The target is a bacterial YdhG-like domain-containing protein.

Target sequence: MLAEIQNYHSTFSLEEQVIAALIYQIISKNLIEAEHKIWHRHPVWFIEGNPIVGYSKQKKGIRLMFWSGADFEEKDLNILGEKFKDASIFYNSYSEINENDIVRWLEKSKKIQWDYKNLVKRKGQLVRL

Starting minibinder: MKLSEMSEAELAEVYEAAKAYYIFEADFFGGKLDPEIDAFIAAGKEPKSEAEYRRLIRRYFSAGGYTESILEQ

Folding the sequences together gives this model.
């Protein structure tokens, strides 16, 4: 785990640190082709420079977000973006995490991608890859 | 395509996308990213020139995390 990501987690409650550590482990194990870094104060995974998945601490809990998750046909990713294809879920306790669901979402995220990387090149148009 | 190569009409389209993306990224971070941008949006201001469009587009994407990848070709 990158030192910057450890520092980010260390600012959380103990319960939130457990949630974030589990999410980090599941993503790292199942998205091996991705690079990850702190991107504007939260962990984000990229495949060939395109953002795929990330998480952040918010007032409502730990938010897990998929940049292209609106097309996954996944009911539990119920926080949908208005102008983009993002979808999210909030976690407030370890027991809310369904690892099998996250693994399935990660597999879908490899196949279902919108081209966020090239928004400027495409004059603001988001295009399905 | 570089921002310097775009017409004002193209810049307006990219500007609206950049603004929308900034709002989306700020929401994902659980708060505000750039106080000057937040105040500009809250005041309902709009760019007044091609140069201002380019400057704000760059700043919106930079604040939303696209600093290197967007500005490189």
């Amino acid at each position: 785990m990158l030192a910057e990501i450890q520092n980010y987690h260390s600012t959380f409650s103990l319960e939130e640190q457990v949630i974030a550590a589990l999410i980090y482990q599941i993503i790292s194990k199942n998205l091996i082709e991705a690079e990850h870094k702190i991107w504007h104060r939260h962990p984000v995974w990229f495949i060939e420079g395109n953002p795929i998945v990330g998480y952040s601490k918010q007032k409502k809990g730990i938010r897990l977000m998929f940049w292209s998750g609106a097309d996954f046909e996944e009911k539990d990713l119920n926080i949908l973006g208005e102008k983009f294809k993002d979808a999210s879920i909030f976690y407030n306790s370890y027991s809310e995490i369904n690892e099998n669901d996250i693994v399935r979402w990660l597999e879908k995220s490899k196949k279902i991608q919108w081209d966020y990387k090239n928004l400027v090149k495409r004059k603001g148009q988001l295009v399905r890859l | 395509m570089k921002l310097s190569e775009m017409s004002e009409a193209e810049l307006a389209e990219v500007y609206e996308a950049a603004k929308a993306y900034y709002i989306f990224e700020a929401d994902f971070f659980g708060g505000k990213l750039d106080p000057e941008i937040d105040a500009f949006i809250a005041a309902g201001k709009e760019p007044k020139s091609e140069a201002e469009y380019r400057r704000l587009i760059r700043r919106y994407f930079s604040a939303g995390g696209y600093t290197e990848s967007i500005l490189e070709q």

All structures and binding outcomes here are computed, not measured.

Design 1 changes the binder's Tyr66 to His. This loop tyrosine rests against the target's Tyr116 and hydrogen-bonds to its backbone. Under this mutation, predicted affinity holds steady. His66 keeps the contact without the hydrogen bond, which suggests that the bond contributes little. The starting design stays in place.

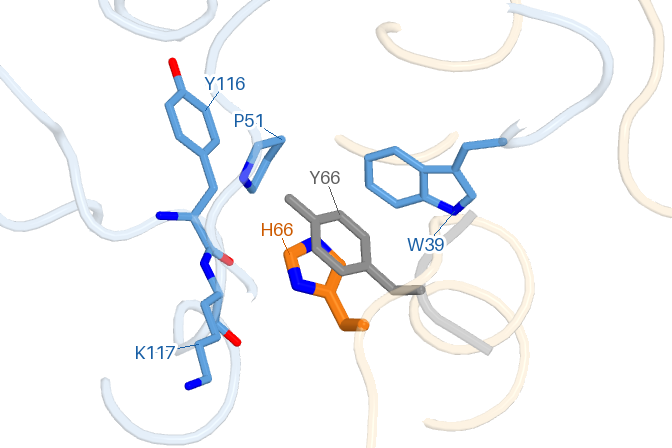
Tyr66 to His, with the old side chain in gray, the new one in orange, and target residues Trp39, Pro51, Tyr116 and Lys117 in blue. These views use one predicted model apiece and draw its polar contacts as dashes; the text goes by what most predictions agree on, which may be fewer bonds.

Design 2 makes two mutations in helix 1, Phe24 to Leu and Phe28 to Asn. Phe24 lies against the target's Met65, Trp67, Phe84 and Asp86, while Phe28 covers a target patch that includes His42, Arg63, Met65 and Trp67. If both were made, binding would probably be unchanged. Leu24 keeps most of the old contacts, and Asn28 hydrogen-bonds to the target's His42 and Arg63, perhaps offsetting lost packing. Neither is carried forward.

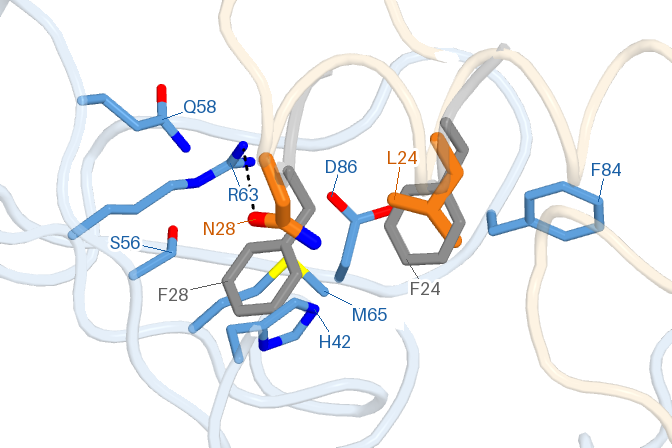
Phe24 to Leu and Phe28 to Asn, near the target's His42, Arg63, Met65, Phe84 and Asp86.

Design 3 changes Tyr66, beside the target's Tyr116, to Met. The prediction: no change in binding. Met66 touches the target's Tyr116 and Leu119, while the binder's Tyr21 loses its contact with that leucine. Position 66 apparently needs neither a ring nor a hydroxyl, and the starting design remains the reference.

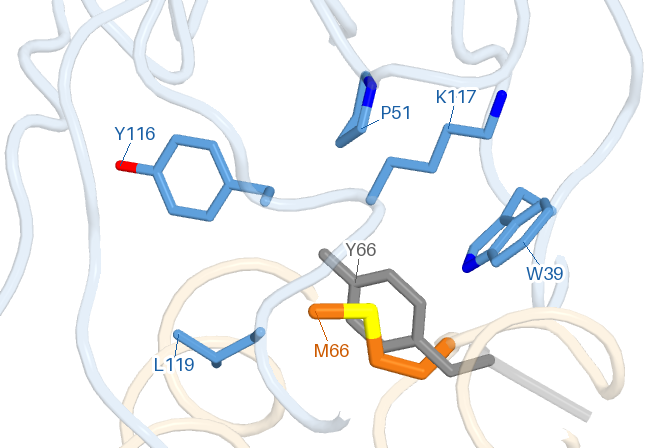
Tyr66 to Met, with the target's Trp39, Tyr116 and Leu119.

Design 4 changes Phe61 to Leu in helix 3, where the ring meets the target's Leu119 and Val120. With leucine, computed binding comes out stronger than for the best design so far. Leu61 touches only Val120, and the salt bridge to the target's Lys123 passes from the binder's Glu10 to Glu13. The smaller side chain may let the binder settle differently. Leu61 is carried forward.

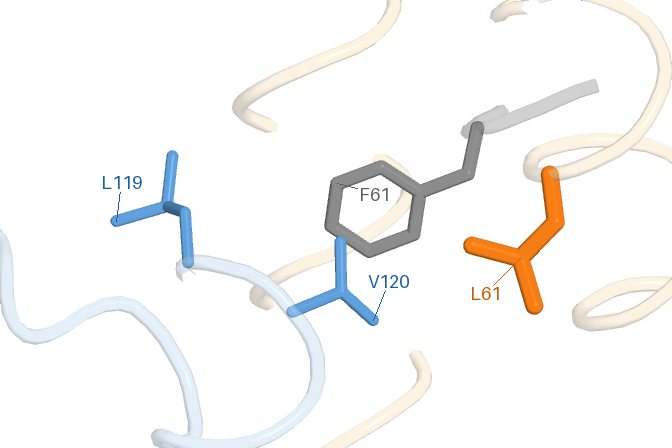
Phe61 to Leu, facing the target's Leu119 and Val120.

Design 5 combines Phe24 to Arg with Tyr66 to Met. Phe24 now contacts the target's Trp67, Phe84, Asp86 and Tyr116, and Tyr66 meets the target's Trp39 and Lys117. Compared with the best design so far, the pair produces looser predicted binding. Arg24 loses the target's Trp67 and Tyr116, and Met66 shifts onto Tyr116. Lost aromatic packing is a plausible cause, though the two effects cannot be separated here.

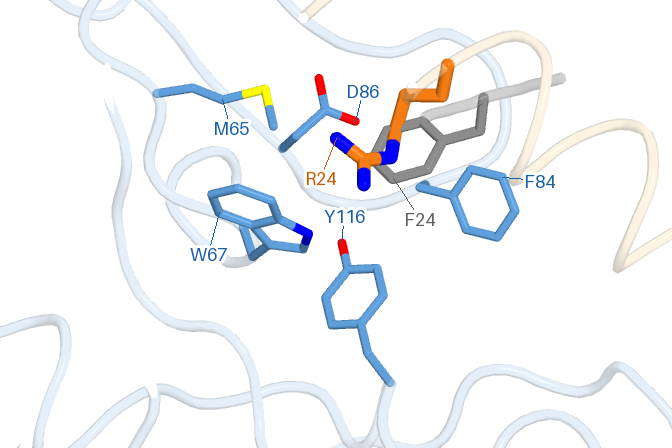
Phe24 to Arg, among target residues Met65, Trp67, Phe84, Asp86 and Tyr116.

Design 6 changes Phe24 to Glu, in that same largely aromatic patch. Under this mutation, modelled affinity goes down. Glu24 hydrogen-bonds to the target backbone at Glu82 and Lys83 and still touches Phe84, but sits close to the target's Asp86. Repulsion between the acids and reduced packing probably outweigh the new bonds.

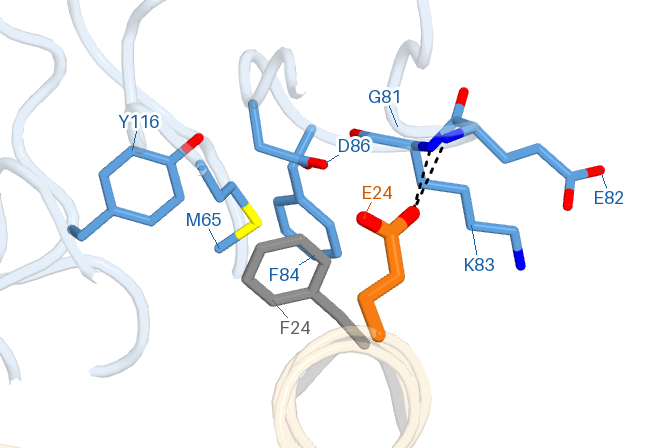
Phe24 to Glu, with the target's Glu82, Lys83, Phe84 and Asp86.

Design 7 pairs Glu25 to Phe with Tyr66 to Gln. Glu25, in helix 1, touches the target's Trp39 and hydrogen-bonds to its His40; Tyr66 lies against the target's Trp39 and Lys117. If both were made, binding would probably be compromised. Phe25 meets the target's Trp39 and Trp67 but gives up the hydrogen bond, and Gln66 trades its packing for a bond to the target's Tyr116 backbone. Either exchange could be responsible.

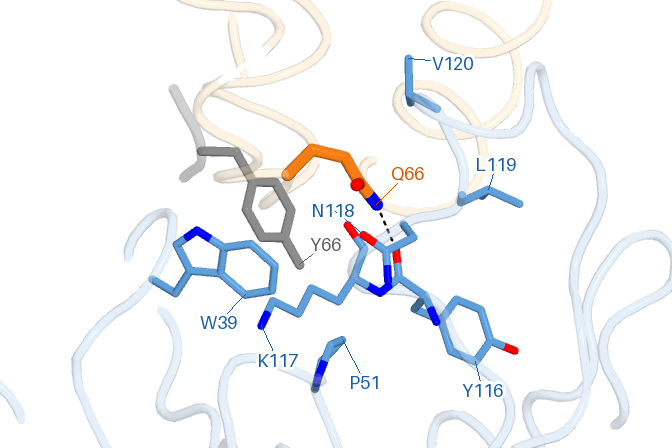
Tyr66 to Gln, near target residues Trp39, Tyr116 and Lys117.

Design 8 changes Val14 to Trp and Leu71 to Asp. Val14, in helix 1, touches the target's Lys123, and Leu71, in the binder's tail, covers the target's Val120 and Lys121. The prediction for the pair: a far weaker binder. Trp14 spreads across the target's Val120, Lys123 and Gly124, while Asp71 has no lasting contact. The added bulk may displace the binder, the lost hydrophobic contact may loosen it, or both.

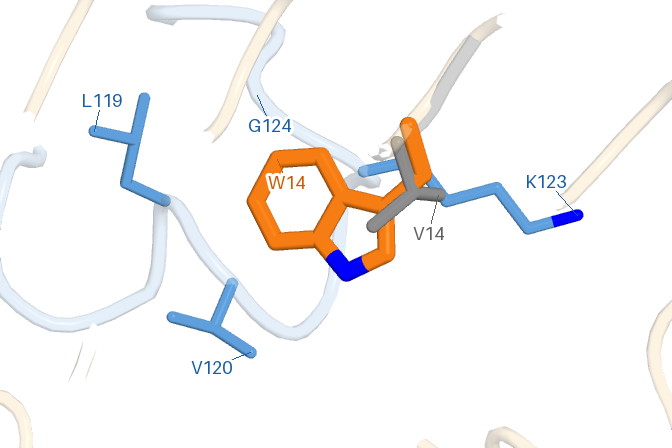
Val14 to Trp, with the old binder overlaid on the new pose beside the target's Leu119, Val120, Lys123 and Gly124.

Design 9 changes Gly31 to Val and Leu33 to Phe in the loop after helix 1. Gly31 has no consistent partner, and Leu33 leans on the target's His40. With both mutations, predicted binding comes out stronger. Val31 grazes the target's His42, Phe33 stays on His40, and the binder backbone at Asp27, Phe29 and Lys32 gains hydrogen bonds to the target's Arg63, Gln58 and Arg41, respectively. A less flexible loop may help, but neither mutation can be credited alone. Both are carried forward with Leu61.

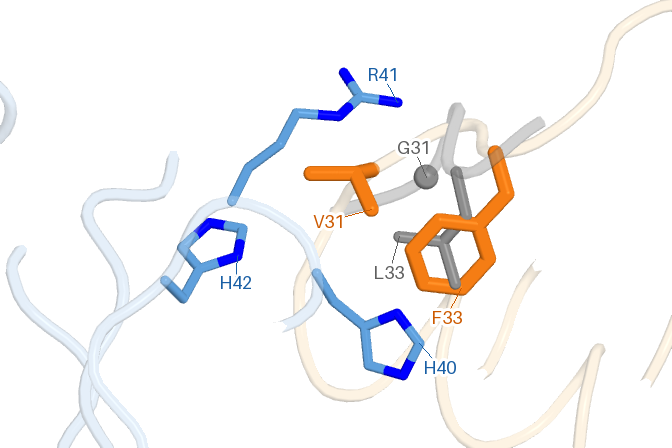
Gly31 to Val and Leu33 to Phe, alongside the target's His40, Arg41 and His42.

Design 10 changes Phe28 to Tyr. The ring now sits against the target's Met65, Trp67 and Asp86, and its backbone bonds to the target's Gln58 and Arg63. Compared with the best design so far, tyrosine produces looser computed binding. Tyr28 touches Arg63 and Met65 but loses Trp67, Asp86 and the backbone bond to Arg63. Making room for the hydroxyl seems to shift this end of the helix.

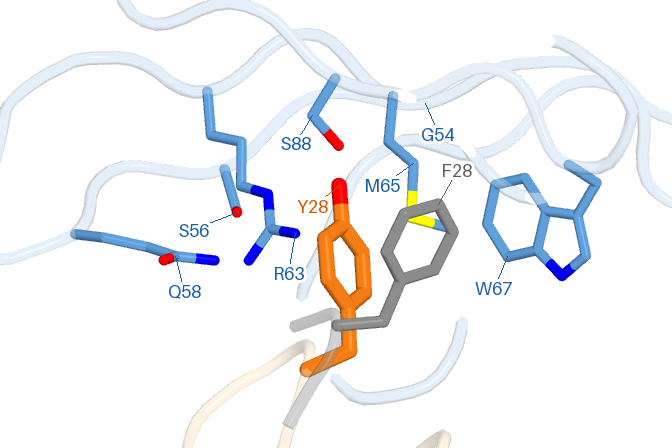
Phe28 to Tyr, with target residues Gln58, Arg63, Met65 and Trp67.

Design 11 applies Phe24 to Glu to the updated binder, where the ring still meets the target's Trp67, Phe84, Asp86 and Tyr116. Under this mutation, predicted affinity drops sharply. Glu24 retains packing only with Phe84 and again lies near Asp86. As in design 6, an acid appears poorly suited to an aromatic patch that already holds a negative charge.

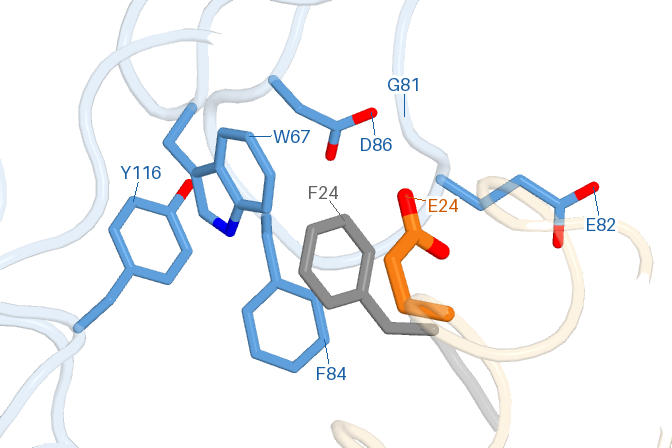
Phe24 to Glu, near the target's Trp67, Phe84, Asp86 and Tyr116.

Design 12 changes Leu61 to Ala and Leu71 to Gln. Both leucines contact the target's Val120, and Leu71 also reaches its Lys121. If these mutations were made, binding would probably suffer. Neither new residue keeps a stable contact with the target. Hydrophobic cover around Val120 seems to matter, although the share of each leucine is unresolved.

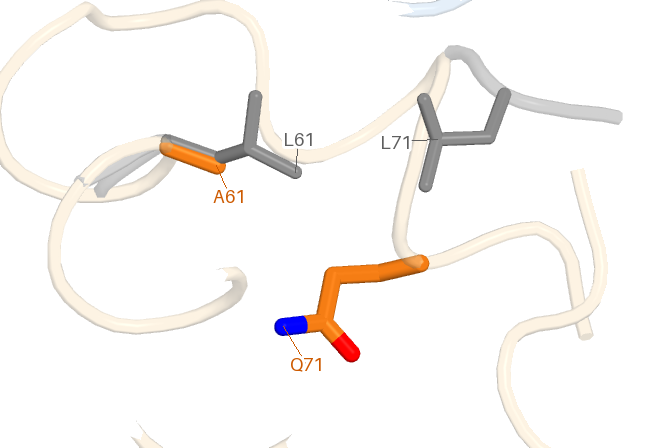
Leu61 to Ala and Leu71 to Gln, with the old binder overlaid on the new pose and no target residue near enough to show.

Design 13 changes Phe28 to Asn alone, replacing the ring that meets the target's Met65, Trp67 and Asp86. The computed result: a weaker binder. Asn28 hydrogen-bonds to the target's Arg63 but leaves Trp67 and Asp86, and the neighbouring binder residues Asp27 and Phe29 lose backbone bonds. This mutation is tolerated alongside Leu24 in design 2, so its cost may depend on the surrounding sequence and pose.

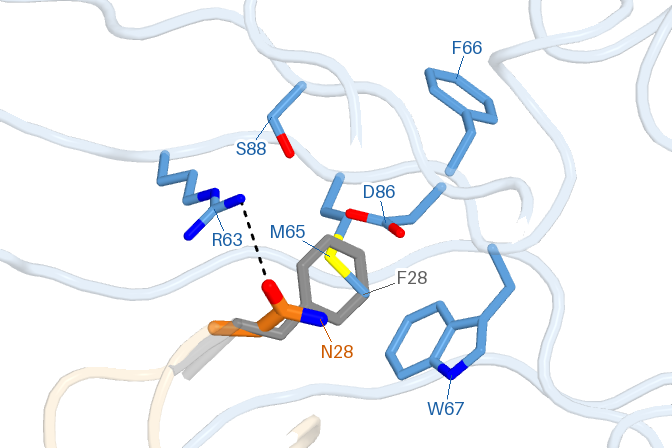
Phe28 to Asn, among the target's Arg63, Met65, Trp67 and Asp86.

Design 14 changes only Phe24 to Arg, next to the target's Trp67, Phe84, Asp86 and Tyr116. With arginine, predicted binding comes out far weaker than for the best design so far. Arg24 forms a salt bridge with Asp86 but loses Trp67 and Tyr116. Even a complementary charge apparently cannot replace hydrophobic packing here.

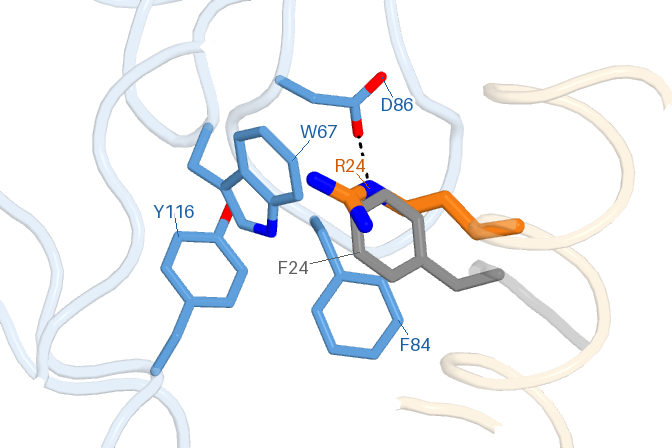
Phe24 to Arg, with the target's Trp67, Phe84, Asp86 and Tyr116.

Design 15 changes Phe28 to Trp, enlarging the ring that lies on the target's Met65, Trp67 and Asp86. Compared with the best design so far, this produces looser modelled binding. Trp28 keeps Met65 and Trp67, but binder backbone bonds to the target's Arg63 and Ser56 disappear. Tyr, Asn and Trp all disturb nearby backbone bonds, suggesting that phenylalanine fits this arrangement most closely.

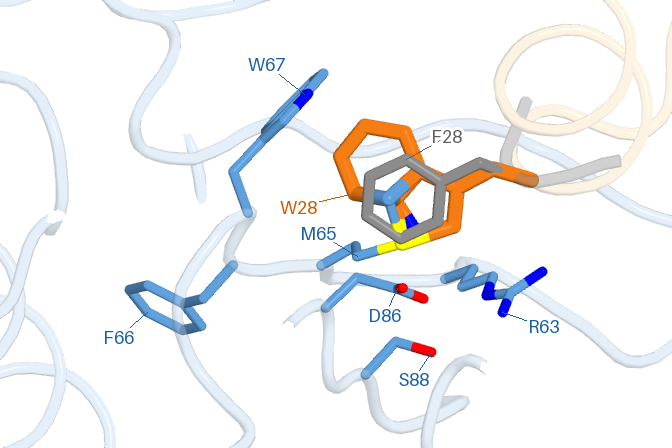
Phe28 to Trp, beside target residues Arg63, Met65, Trp67 and Asp86.

Design 16 changes Ile70 to Glu in the tail, where isoleucine only brushes the target's Lys117 and Lys121. Under this mutation, expected affinity goes down. Glu70 engages neither lysine steadily, and binder backbone bonds to the target's Trp39, Arg41 and Ser56 are lost, though one to His40 appears. The local contacts do not explain the result well.

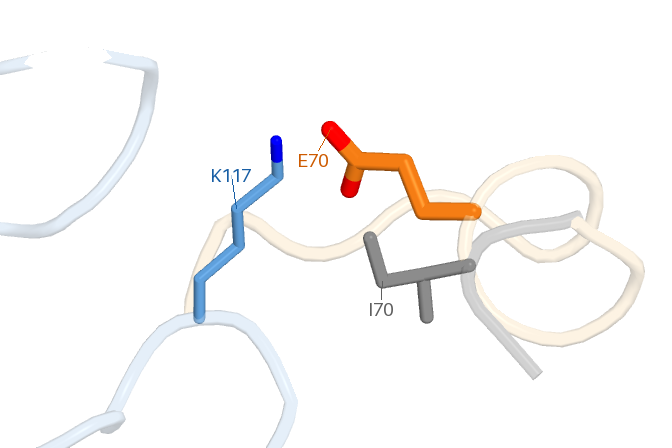
Ile70 to Glu, with the target's Lys117.

Design 17 changes Glu13 to Tyr. This helix 1 glutamate lies along the target's Lys123 and forms a salt bridge with it. If the mutation were made, binding would probably be severely compromised. Tyr13 still touches the lysine but cannot pair with its charge, making the lost salt bridge the likely cause.

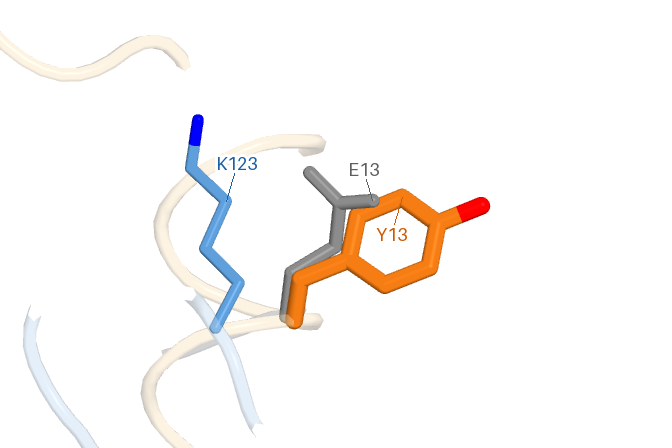
Glu13 to Tyr, facing the target's Lys123.

Design 18 changes Phe29 to Pro near the end of helix 1. Phe29 contacts the target's His40, His42, Val44, Met65 and Trp67, and its backbone bonds to the target's Ser56 and Gln58. The prediction for proline: a poorer binder. Pro29 keeps only the His42 contact. Removing the ring probably costs packing, and proline may also distort the helical backbone.

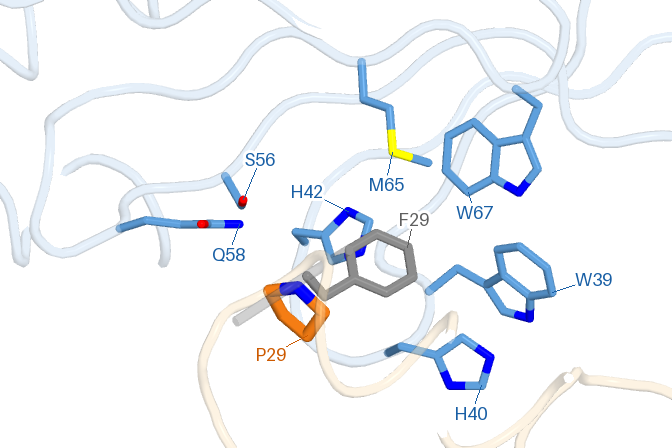
Phe29 to Pro, among target residues His40, His42, Ser56, Gln58, Met65 and Trp67.

Design 19 changes Gly64 to Leu in helix 3, where the glycine backbone hydrogen-bonds to the target's Trp39 and His40. With leucine, computed binding comes out stronger than for the best design so far. Leu64 keeps the same bonds. Elsewhere, the binder's Tyr21 gains the target's Val120, and its Glu25 switches hydrogen-bond partner from the target's His40 to Trp67. Leucine adds no contact of its own, so it may act by steadying the helix. The mutation is kept.

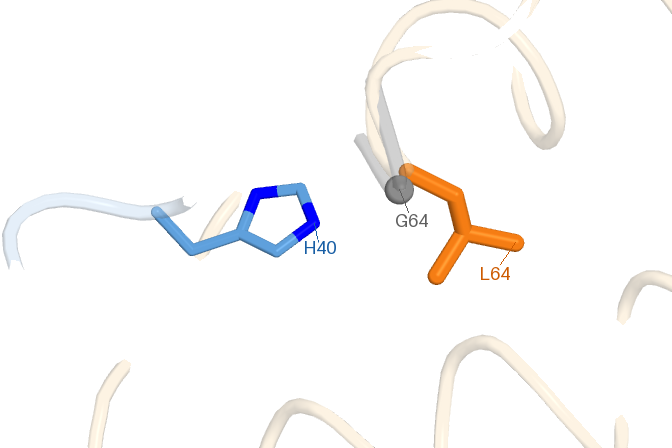
Gly64 to Leu, next to the target's His40.

Design 19 is the best overall, combining Gly31 to Val, Leu33 to Phe, Phe61 to Leu and Gly64 to Leu. It is predicted to bind far better than the starting design, and its interface is modelled with confidence.

Final sequence: MKLSEMSEAELAEVYEAAKAYYIFEADFFGVKFDPEIDAFIAAGKEPKSEAEYRRLIRRYLSALGYTESILEQ

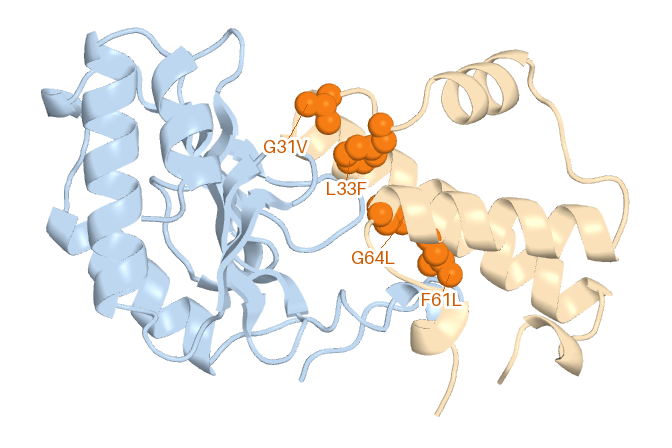
The whole final complex, with the target in pale blue, the binder in pale orange, and side chains that differ from the start as orange spheres.

The predictions favor a binder that lays hydrophobic side chains from helix 1 across the target surface around Met65, Trp67 and Phe84. Binder positions 24, 28 and 29 carry this contact, and phenylalanine suits each. Nearby, the binder backbone bonds to the target's Ser56, Gln58 and Arg63. In the higher-ranked designs, the changes to avoid are either charge at 24, a larger or more polar residue at 28, and proline at 29.

Around the target's Val120 and Lys123, the predictions favor an acid at binder position 13 and leucine over phenylalanine at 61. They also support keeping Ile70 and, on evidence from paired mutations only, a small Val14 and a hydrophobic Leu71.

Beside the target's Trp39 and His40, they favor Val31 with Phe33, and leucine over glycine at 64, possibly because these hold the binder backbone in position for hydrogen bonding. Binder position 66 looks more permissive, accepting His or Met in the starting design. Across the series, a new side-chain hydrogen bond or salt bridge is not predicted to improve binding when it comes at the expense of aromatic packing.